Scientist: The target is a SWIM-type domain-containing protein from Thermoprotei, possibly just one domain of it: MSVEETMNYVLKIPWHDIERNLISRVQLKKIIKLRIILDKREINYPIYFYVGEKRDHVMIPYVFCSCKNFTIRVMSKKKKPSCKHLIMLRLALDKSMYREIYIDDLTLLKKIINEIIRIGLSPTLRKLLYISRNRRYERGRTDGA

The starting design is a 73-residue minibinder: QPSPEERAIAAATPELHRIIEQTLSEEEESGGSEDEKERDRKDKEELLEVLKEFVRRFAPRFRRRYPDDDEDD

Backbone model:
């Protein structure tokens, strides 16, 4: 599938097909929105993460996922229009059911990306999710989920 | 010799870059001073380079047969 074909497919999936898969609210909490706020300016950056049991994936809504299924079966062999992660991401976005992390330092983003590339998951990302869940930061430093 | 996966990623890369660039450029700037606008531009350029670097580093992994990539990973 080309990028354009994947985007059109994911945008046009009927909701009843998604609901048949019984994607639960617990599963959508695996979808992580990245908020980048530098000098009190939020930059709209099209990166989301999927946090799996043993692997994390980098996603661009509608068009890209770093999972093996997307690269092999969608992009290379052209046997599927999308991976399941992009479909879950669309649902998470439409229902506003995802977790968020906040970063104010681009070196932290680069660290997360490097960890995903090198070992398949990001301990740094998981730490940020733990901190966000506990909400122990002072007001003004925590944006919450 | 690049693998089929590496070729597929390379073929998709220009379109992915274009979409990312468009998304970053559609954001309205909040600051009005020229210094604030320059910082915003530099931050967006750095963010674009992070994604370009990711795509560049991601493709070679498919020479080494990825382990499982099932729904839980």
């Amino acid at each position: 599938m080309s990028v354009e074909e994947t985007m059109n497919y994911v945008l046009k999936i009927p909701w009843h097909d998604i609901e048949r898969n019984l994607i639960s609210r617990v599963q959508l909490k695996k979808i992580i929105k990245l908020r980048i706020i530098l000098d009190k300016r939020e930059i709209n950056y099209p990166i989301y993460f999927y946090v799996g049991e043993k692997r994390d994936h980098v996603m661009i809504p509608y068009v890209f996922c770093s999972c093996k299924n997307f690269t092999i079966r969608v992009m290379s062999k052209k046997k599927k229009p999308s991976c399941k992660h992009l479909i879950m991401l669309r649902l998470a976005l439409d229902k506003s059911m995802y977790r968020e992390i906040y970063i104010d330092d681009l070196t932290l983003l680069k660290k997360i990306i490097n960890e995903i590339i090198r070992i398949g998951l990001s301990p740094t990302l998981r730490k940020l999710l733990y901190i966000s869940r506990n909400r122990r930061y002072e007001r003004g430093r925590t944006d919450g989920a | 010799q690049p693998s089929p996966e590496e070729r597929a990623i390379a073929a998709a890369t220009p379109e992915l870059h274009r979409i990312i660039e468009q998304t970053l450029s559609e954001e309205e700037e909040s600051g009005g001073s020229e210094d604030e606008k320059e910082r915003d531009r530099k931050d967006k350029e750095e963010l674009l380079e992070v994604l370009k670097e990711f795509v560049r580093r991601f493709a070679p992994r498919f020479r080494r047969r990825y382990p499982d990539d099932d729904e839980d990973d």

How does it sit?

Colleague: Its first helix lies against the target's Val3, Val63 and Met75. Its second runs from the target's Arg41 past Ile43, Phe64 and Ile117, with a hydrophobic middle and salt bridges at one end. An acidic tail follows. Every structure and outcome here is computed, with no affinity measurement behind it.

Scientist: Take L47A+V50I+D72G. Binder Leu47 nestles among target Ile36, Ile43, Tyr45 and Leu106, Val50 meets target Leu109 and Lys110, and Asp72 makes little contact.

Colleague: Predicted binding is far weaker, with no reliable pose. Alanine may leave a hydrophobic hollow unfilled, though the mutations aren't separated.

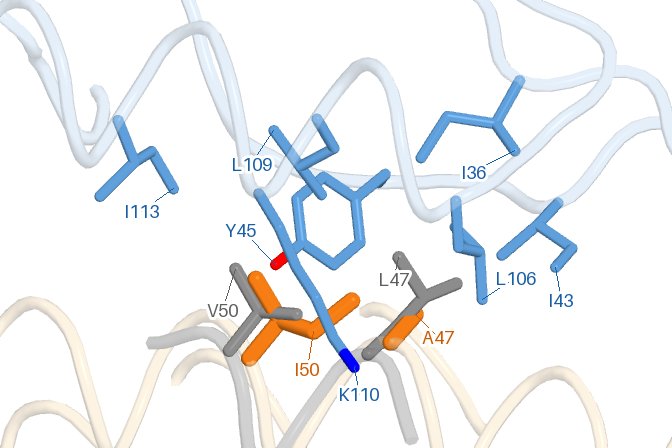
L47A+V50I near target Ile36, Ile43, Tyr45 and Leu109, with old side chains gray, new ones orange and target residues blue. Here and below, any dashes link polar atoms that lie close in one sampled model; a bond that most other predictions lack is treated as absent in the text.

Scientist: What about A8N+T23Q? Ala8 rests on target Met75 and Ser76, and Thr23 on target Pro46.

Colleague: Predicted binding is about the same. Asn8 hydrogen-bonds to target Ser76 and Lys78, and Gln23 to target Tyr45. Binder Glu5 loses its bond to Ser76, perhaps cancelling the benefit.

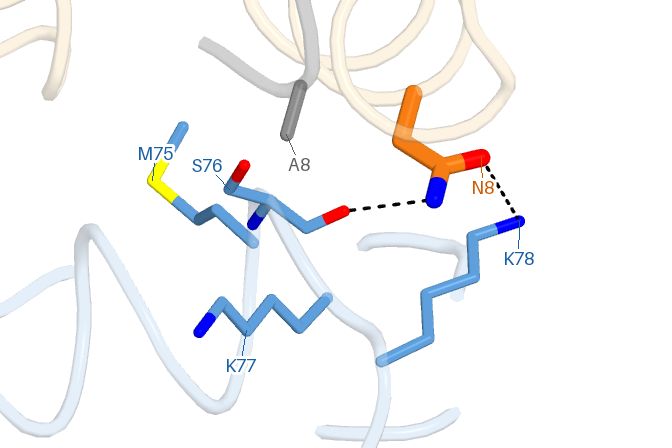
A8N beside target Met75, Ser76 and Lys78.

Scientist: And A12S+T23Q+E71D? Ala12 grazes target Val3 and Met75, Thr23 touches target Pro46, and Glu71 has no steady partner.

Colleague: That is expected to reduce affinity. Gln23 makes no bond to target Tyr45 this time, and binder Glu5 again loses its bond to target Ser76. The mutated positions make too little contact to explain the loss.

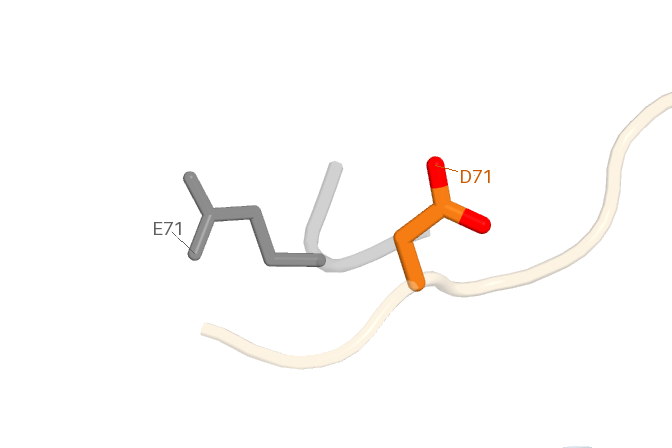
E71D, with the old binder overlaid on the new pose and no target residue close enough to draw.

Scientist: In R39Q+L51F, Arg39 pairs with target Asp39 but sits near the like-charged Arg41. Leu51 touches target Tyr45 and Ile47.

Colleague: A large predicted loss, and the placement becomes uncertain. The salt bridge is forfeited, and phenylalanine may be too bulky for the leucine's space.

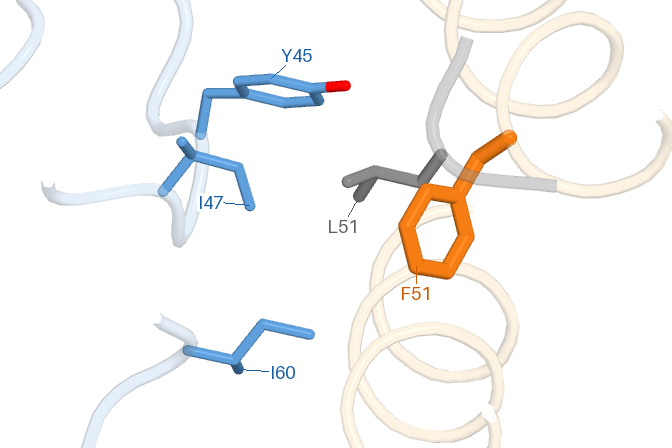
L51F overlaid on the earlier pose, near target Tyr45, Ile47 and Ile60.

Scientist: How about A12I+L24I? Ala12 only brushes target Val3 and Met75, and Leu24 skims target Ile43 through Tyr45.

Colleague: By the model, it is much less likely to bind, and no dependable pose emerges. Such light contacts explain little, though isoleucine's branching near the backbone could disturb the helix.

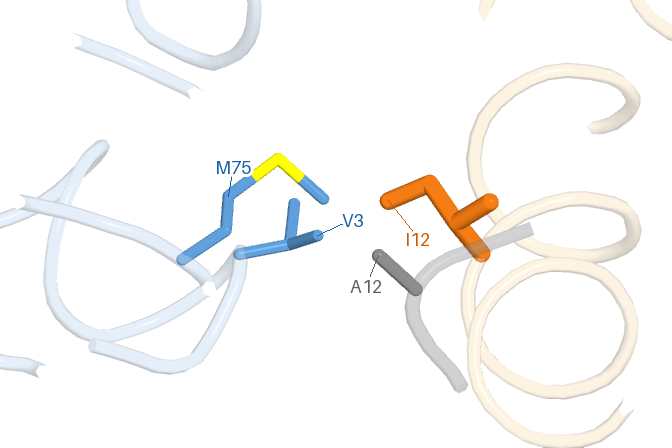
A12I overlaid on the earlier pose, near target Val3 and Met75.

Scientist: Consider I9M+D43E+E46L. Ile9 lies on target Thr71 and Met75. Asp43 and Glu46 form salt bridges with target Arg41 and Lys110, respectively.

Colleague: Predicted binding falls sharply, leaving no trustworthy pose. Leucine cannot pair with lysine, and the longer glutamate may fit poorly, but neither is isolated.

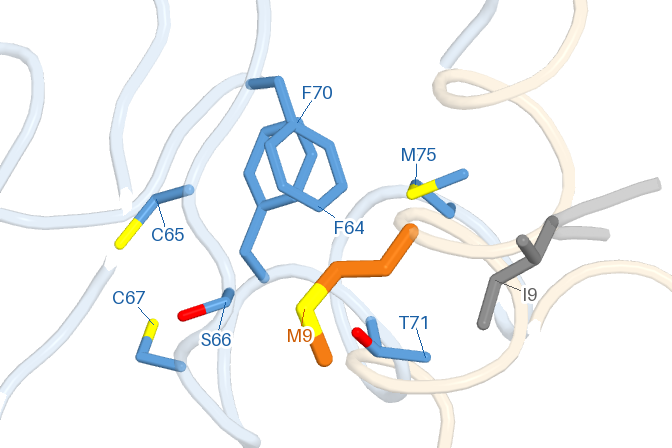
I9M overlaid on the earlier pose, near target Phe64, Thr71 and Met75.

Scientist: What of E5N+F54L+F58V? Glu5 hydrogen-bonds to target Ser76. Both phenylalanines contact target Phe64 and Ser66, and Phe54 also reaches target Val58, Ile113 and Ile117.

Colleague: Predicted binding is stronger, and this mutant becomes the current lead. Asn5 keeps the hydrogen bond, Leu54 keeps the hydrophobic partners, and binder Val58 adds target Thr71. Smaller side chains may let the helices settle better, although the credit belongs to the set.

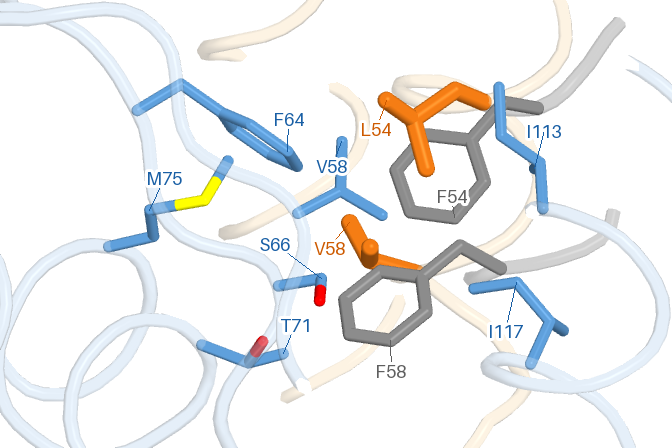
F54L+F58V against target Val58, Phe64, Thr71 and Ile113.

Scientist: From that lead, I9L+E71D? Ile9 touches target Thr71, Met75 and Ser76. Glu71 now leans on target Lys68 and bonds to the backbone of target Asn69.

Colleague: The result is a predicted loss. Leu9 only skims its partners, and Asp71 gives up both contacts. The shorter acid may lack the reach, and leucine's shape may fit less closely.

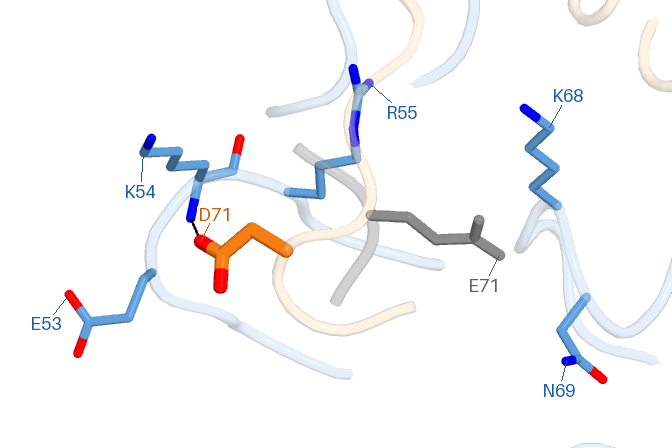
E71D near target Arg55, Lys68 and Asn69.

Scientist: Then E15Y+I20Y+R39Y? Glu15 bonds to the backbone of target Val3, Ile20 sits on target Tyr45 and Ile60, and Arg39 pairs with target Asp39.

Colleague: That is expected to reduce affinity greatly. The pose shifts: Tyr15 finds a patch including target Phe70 and Met75, but Tyr20 has no lasting contact, the salt bridge goes, and binder Asn5 leaves target Ser76. The rings may not fit the original arrangement.

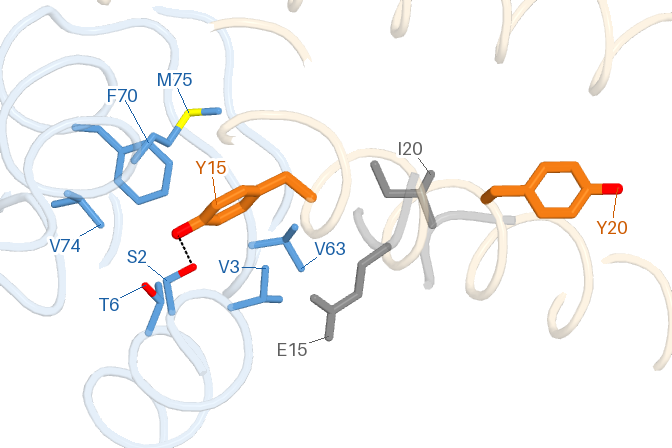
E15Y+I20Y near target Val3, Phe70 and Met75, with the old binder overlaid on the new pose.

Scientist: Suppose L16K+R57L+R61N. Leu16 sits against target Val3, Phe64 and Met75. Both arginines touch target Ile117, with Arg57 bonding to target Asn114 and Arg61 to the target backbone.

Colleague: Predicted binding is much weaker, without a credible pose. A charged lysine in that hydrophobic patch is a plausible cause, though the arginines' bonds are at stake too.

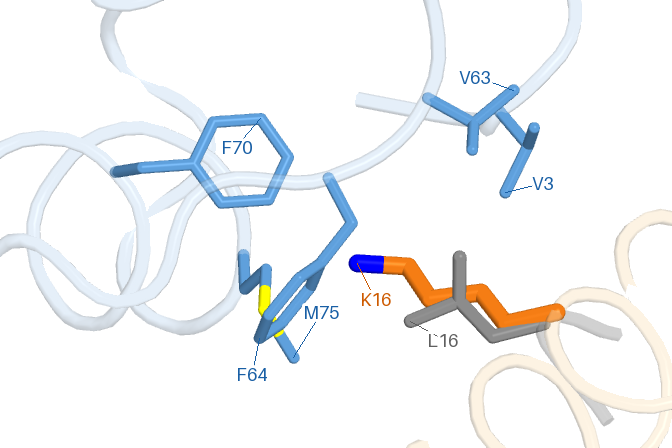
L16K beside target Val3, Phe64 and Met75.

Scientist: What does T23Q+E27L do? Thr23 now touches target Tyr45, and Glu27 bonds to the backbone of target Asn44.

Colleague: It gives a predicted gain and takes over as the current lead. Gln23 hydrogen-bonds to Tyr45, while Leu27 covers Asn44 and Tyr45. Since T23Q brought no gain in earlier company, the leucine or the pairing may be what counts.

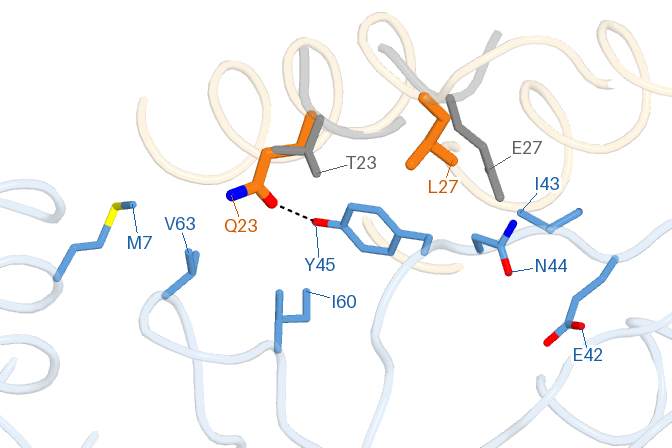
T23Q+E27L around target Asn44 and Tyr45.

Scientist: On that background, I9L+I20F+R61K? Ile9 lies along target Thr71 and Met75, Ile20 meets target Tyr45 and Ile60, and Arg61 bonds to the backbone of target Ser66, Ile116 and Ile117.

Colleague: Predicted binding hardly changes. Leu9 and Phe20 make only faint contact, while Lys61 keeps the Ile116 bond and still touches Ile117. The contacts don't explain why the looser packing is tolerated.

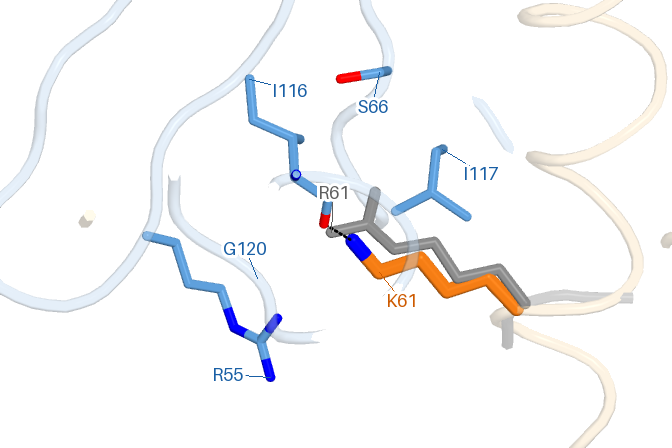
R61K near target Arg55, Ile116 and Ile117.

Scientist: And F62Q+D70W? Phe62 covers target Cys67, Lys68, Thr71 and Ile72, while Asp70 has no regular partner.

Colleague: The model makes it far less likely to bind. Trp70 reaches target Lys68 and Asn69, but Gln62 loses steady contact. A polar side chain probably serves the Ile72 patch poorly.

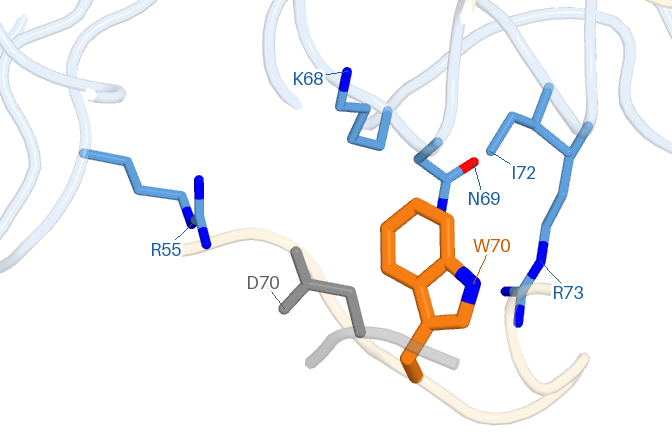
D70W near target Lys68 and Asn69.

Scientist: Take D43Y+L54W. Asp43 touches target Leu38 and pairs with Arg41. Leu54 sits among target Val58, Phe64, Ile113 and Ile117.

Colleague: A steep predicted loss, with no convincing placement. Tyrosine removes the charge pair, and tryptophan may overfill a site that accepts leucine or phenylalanine.

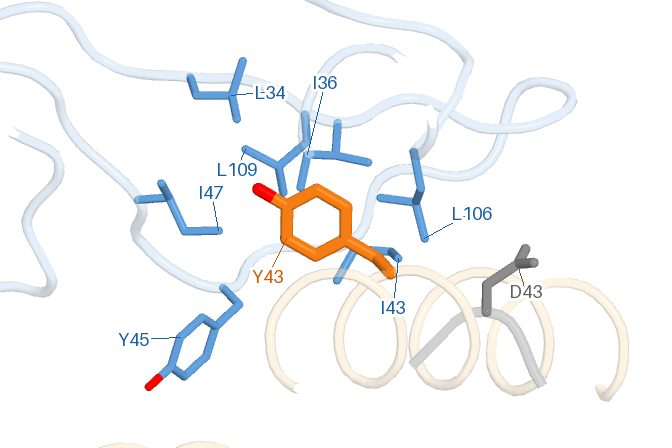
D43Y overlaid on the earlier pose, near target Ile36, Ile43 and Leu106.

Scientist: How about E15K+R61Q? Glu15 holds the backbone of target Val3, and Arg61 the backbone around target Ser66 and Ile117.

Colleague: Expected affinity stays roughly level. Lys15 forms a salt bridge with target Glu4 instead, and Gln61 still touches Ile117. The backbone bonds seem dispensable, or are compensated.

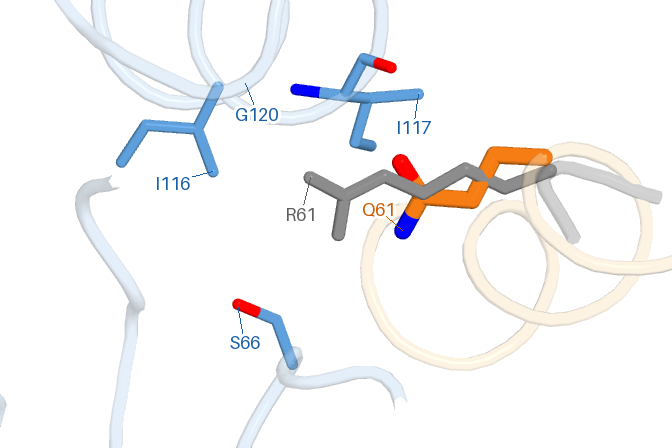
R61Q near target Ser66, Ile116 and Ile117.

Scientist: In the tail, Y66L+D68K? Tyr66 grazes target Lys68, and Asp68 holds nothing steadily.

Colleague: There is no clear predicted gain or loss. Leu66 finds target Ile72 and Lys77, while the new lysine brushes target Arg73. These loop positions may be too mobile to contribute much.

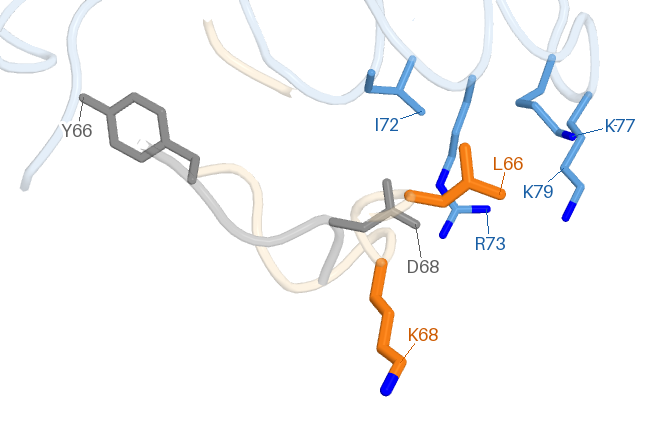
Y66L+D68K near target Ile72, Arg73 and Lys77, with the old binder overlaid on the new pose.

Scientist: What about D43M+V58L+D73W? Asp43 pairs with target Arg41, binder Val58 touches target Phe64, Ser66 and Thr71, and Asp73 makes a backbone bond with target Tyr50.

Colleague: Predicted binding is far weaker. Met43 reaches target Leu106 but loses the salt bridge, Leu58 loses Thr71, and Trp73 moves to target Cys83, Lys84 and Ile87. The added packing apparently cannot repay those losses.

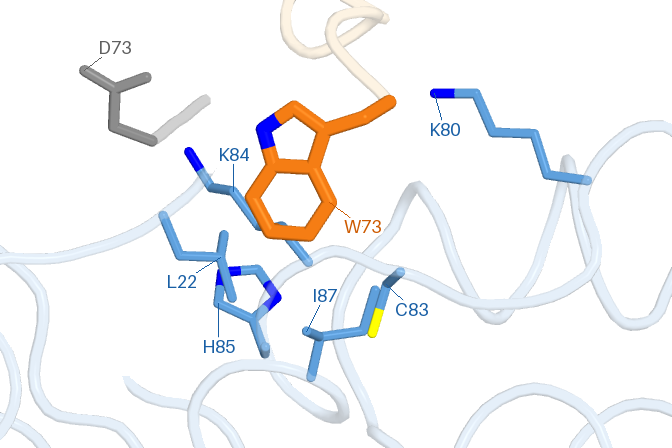
D73W near target Cys83, Lys84 and Ile87, with the old binder overlaid on the new pose.

Scientist: Consider R57M+F62L. Arg57 bonds to target Asn114 and touches Ile117, while Phe62 spans target Cys67, Lys68, Thr71 and Ile72.

Colleague: This is expected to enhance affinity, making it the current lead. Met57 lies on Asn114 and Ile117, Leu62 keeps only Ile72, and binder Arg61 gains a bond to Thr71. A slimmer residue at 62 may make room for that bond, though neither mutation is tested alone.

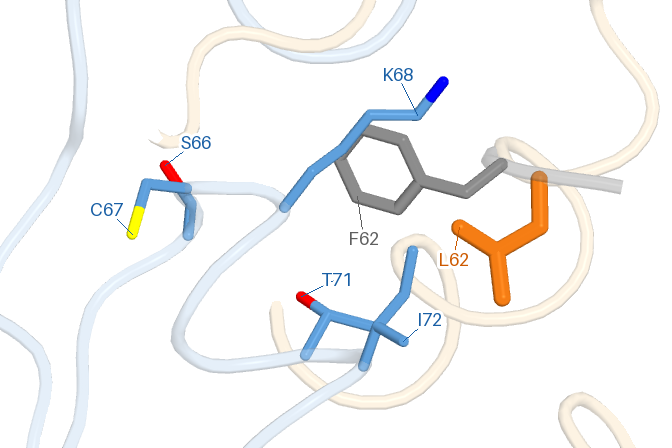
F62L beside target Lys68, Thr71 and Ile72.

Scientist: And I19V+I20L+D43N? Ile19 touches target Val3 and Val63, Ile20 touches target Tyr45 and Ile60, and Asp43 pairs with target Arg41.

Colleague: Predicted binding is essentially unchanged, so the lead stays. Val19 keeps its partners, Leu20 keeps Tyr45, and Asn43 hydrogen-bonds to target Asp39. Given the large predicted losses in mutants with glutamate, tyrosine or methionine there, position 43 may need a short polar side chain more than a charge.

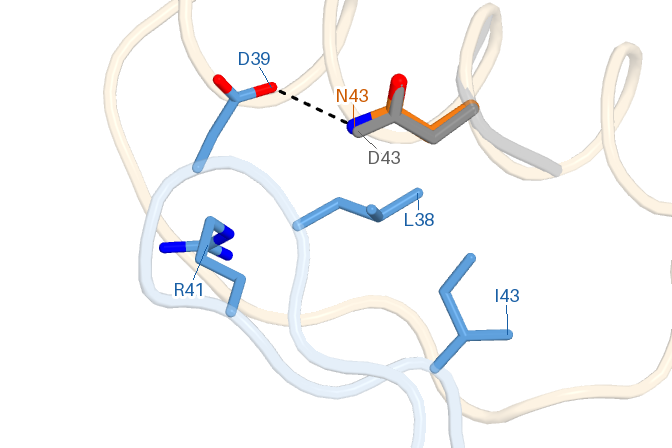
D43N near target Leu38, Asp39 and Arg41.

Scientist: Which design comes out best overall?

Colleague: The one carrying E5N+T23Q+E27L+F54L+R57M+F58V+F62L: QPSPNERAIAAATPELHRIIEQQLSELEESGGSEDEKERDRKDKEELLEVLKELVRMVAPRLRRRYPDDDEDD

Its predicted binding is far stronger than the starting design's, and its modelled interface is confident.

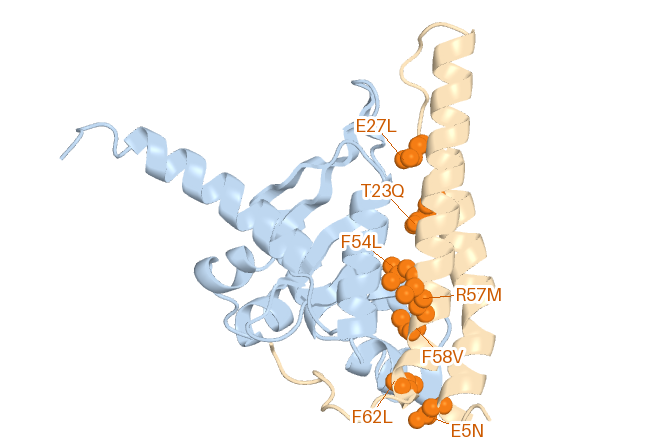
The final complex, with the target pale blue, the binder pale orange and side chains that differ from the start as orange spheres.

Scientist: So what does this target want from a binder?

Colleague: The predictions favor a hydrophobic face of moderately sized side chains, though grouped mutations make each assignment an inference. Binder Leu47, Val50 and Leu51 cover the patch around target Ile36, Ile47 and Leu109. Binder Leu16, Leu54 and Val58 surround target Phe64, while Met57 and Leu62 meet target Ile117 and Ile72. Binder Gln23 and Leu27 give target Tyr45 a hydrogen bond and nonpolar cover.

At the edges, they favor a hydrogen-bonding residue at binder position 5 for target Ser76, a short polar one at 43, and an acid at 46 for target Lys110. Position 61 tolerates arginine, lysine or glutamine. They argue against shrinking 47 to alanine, charging 16, making 62 polar, or putting bulky rings at 43, 51 or 54.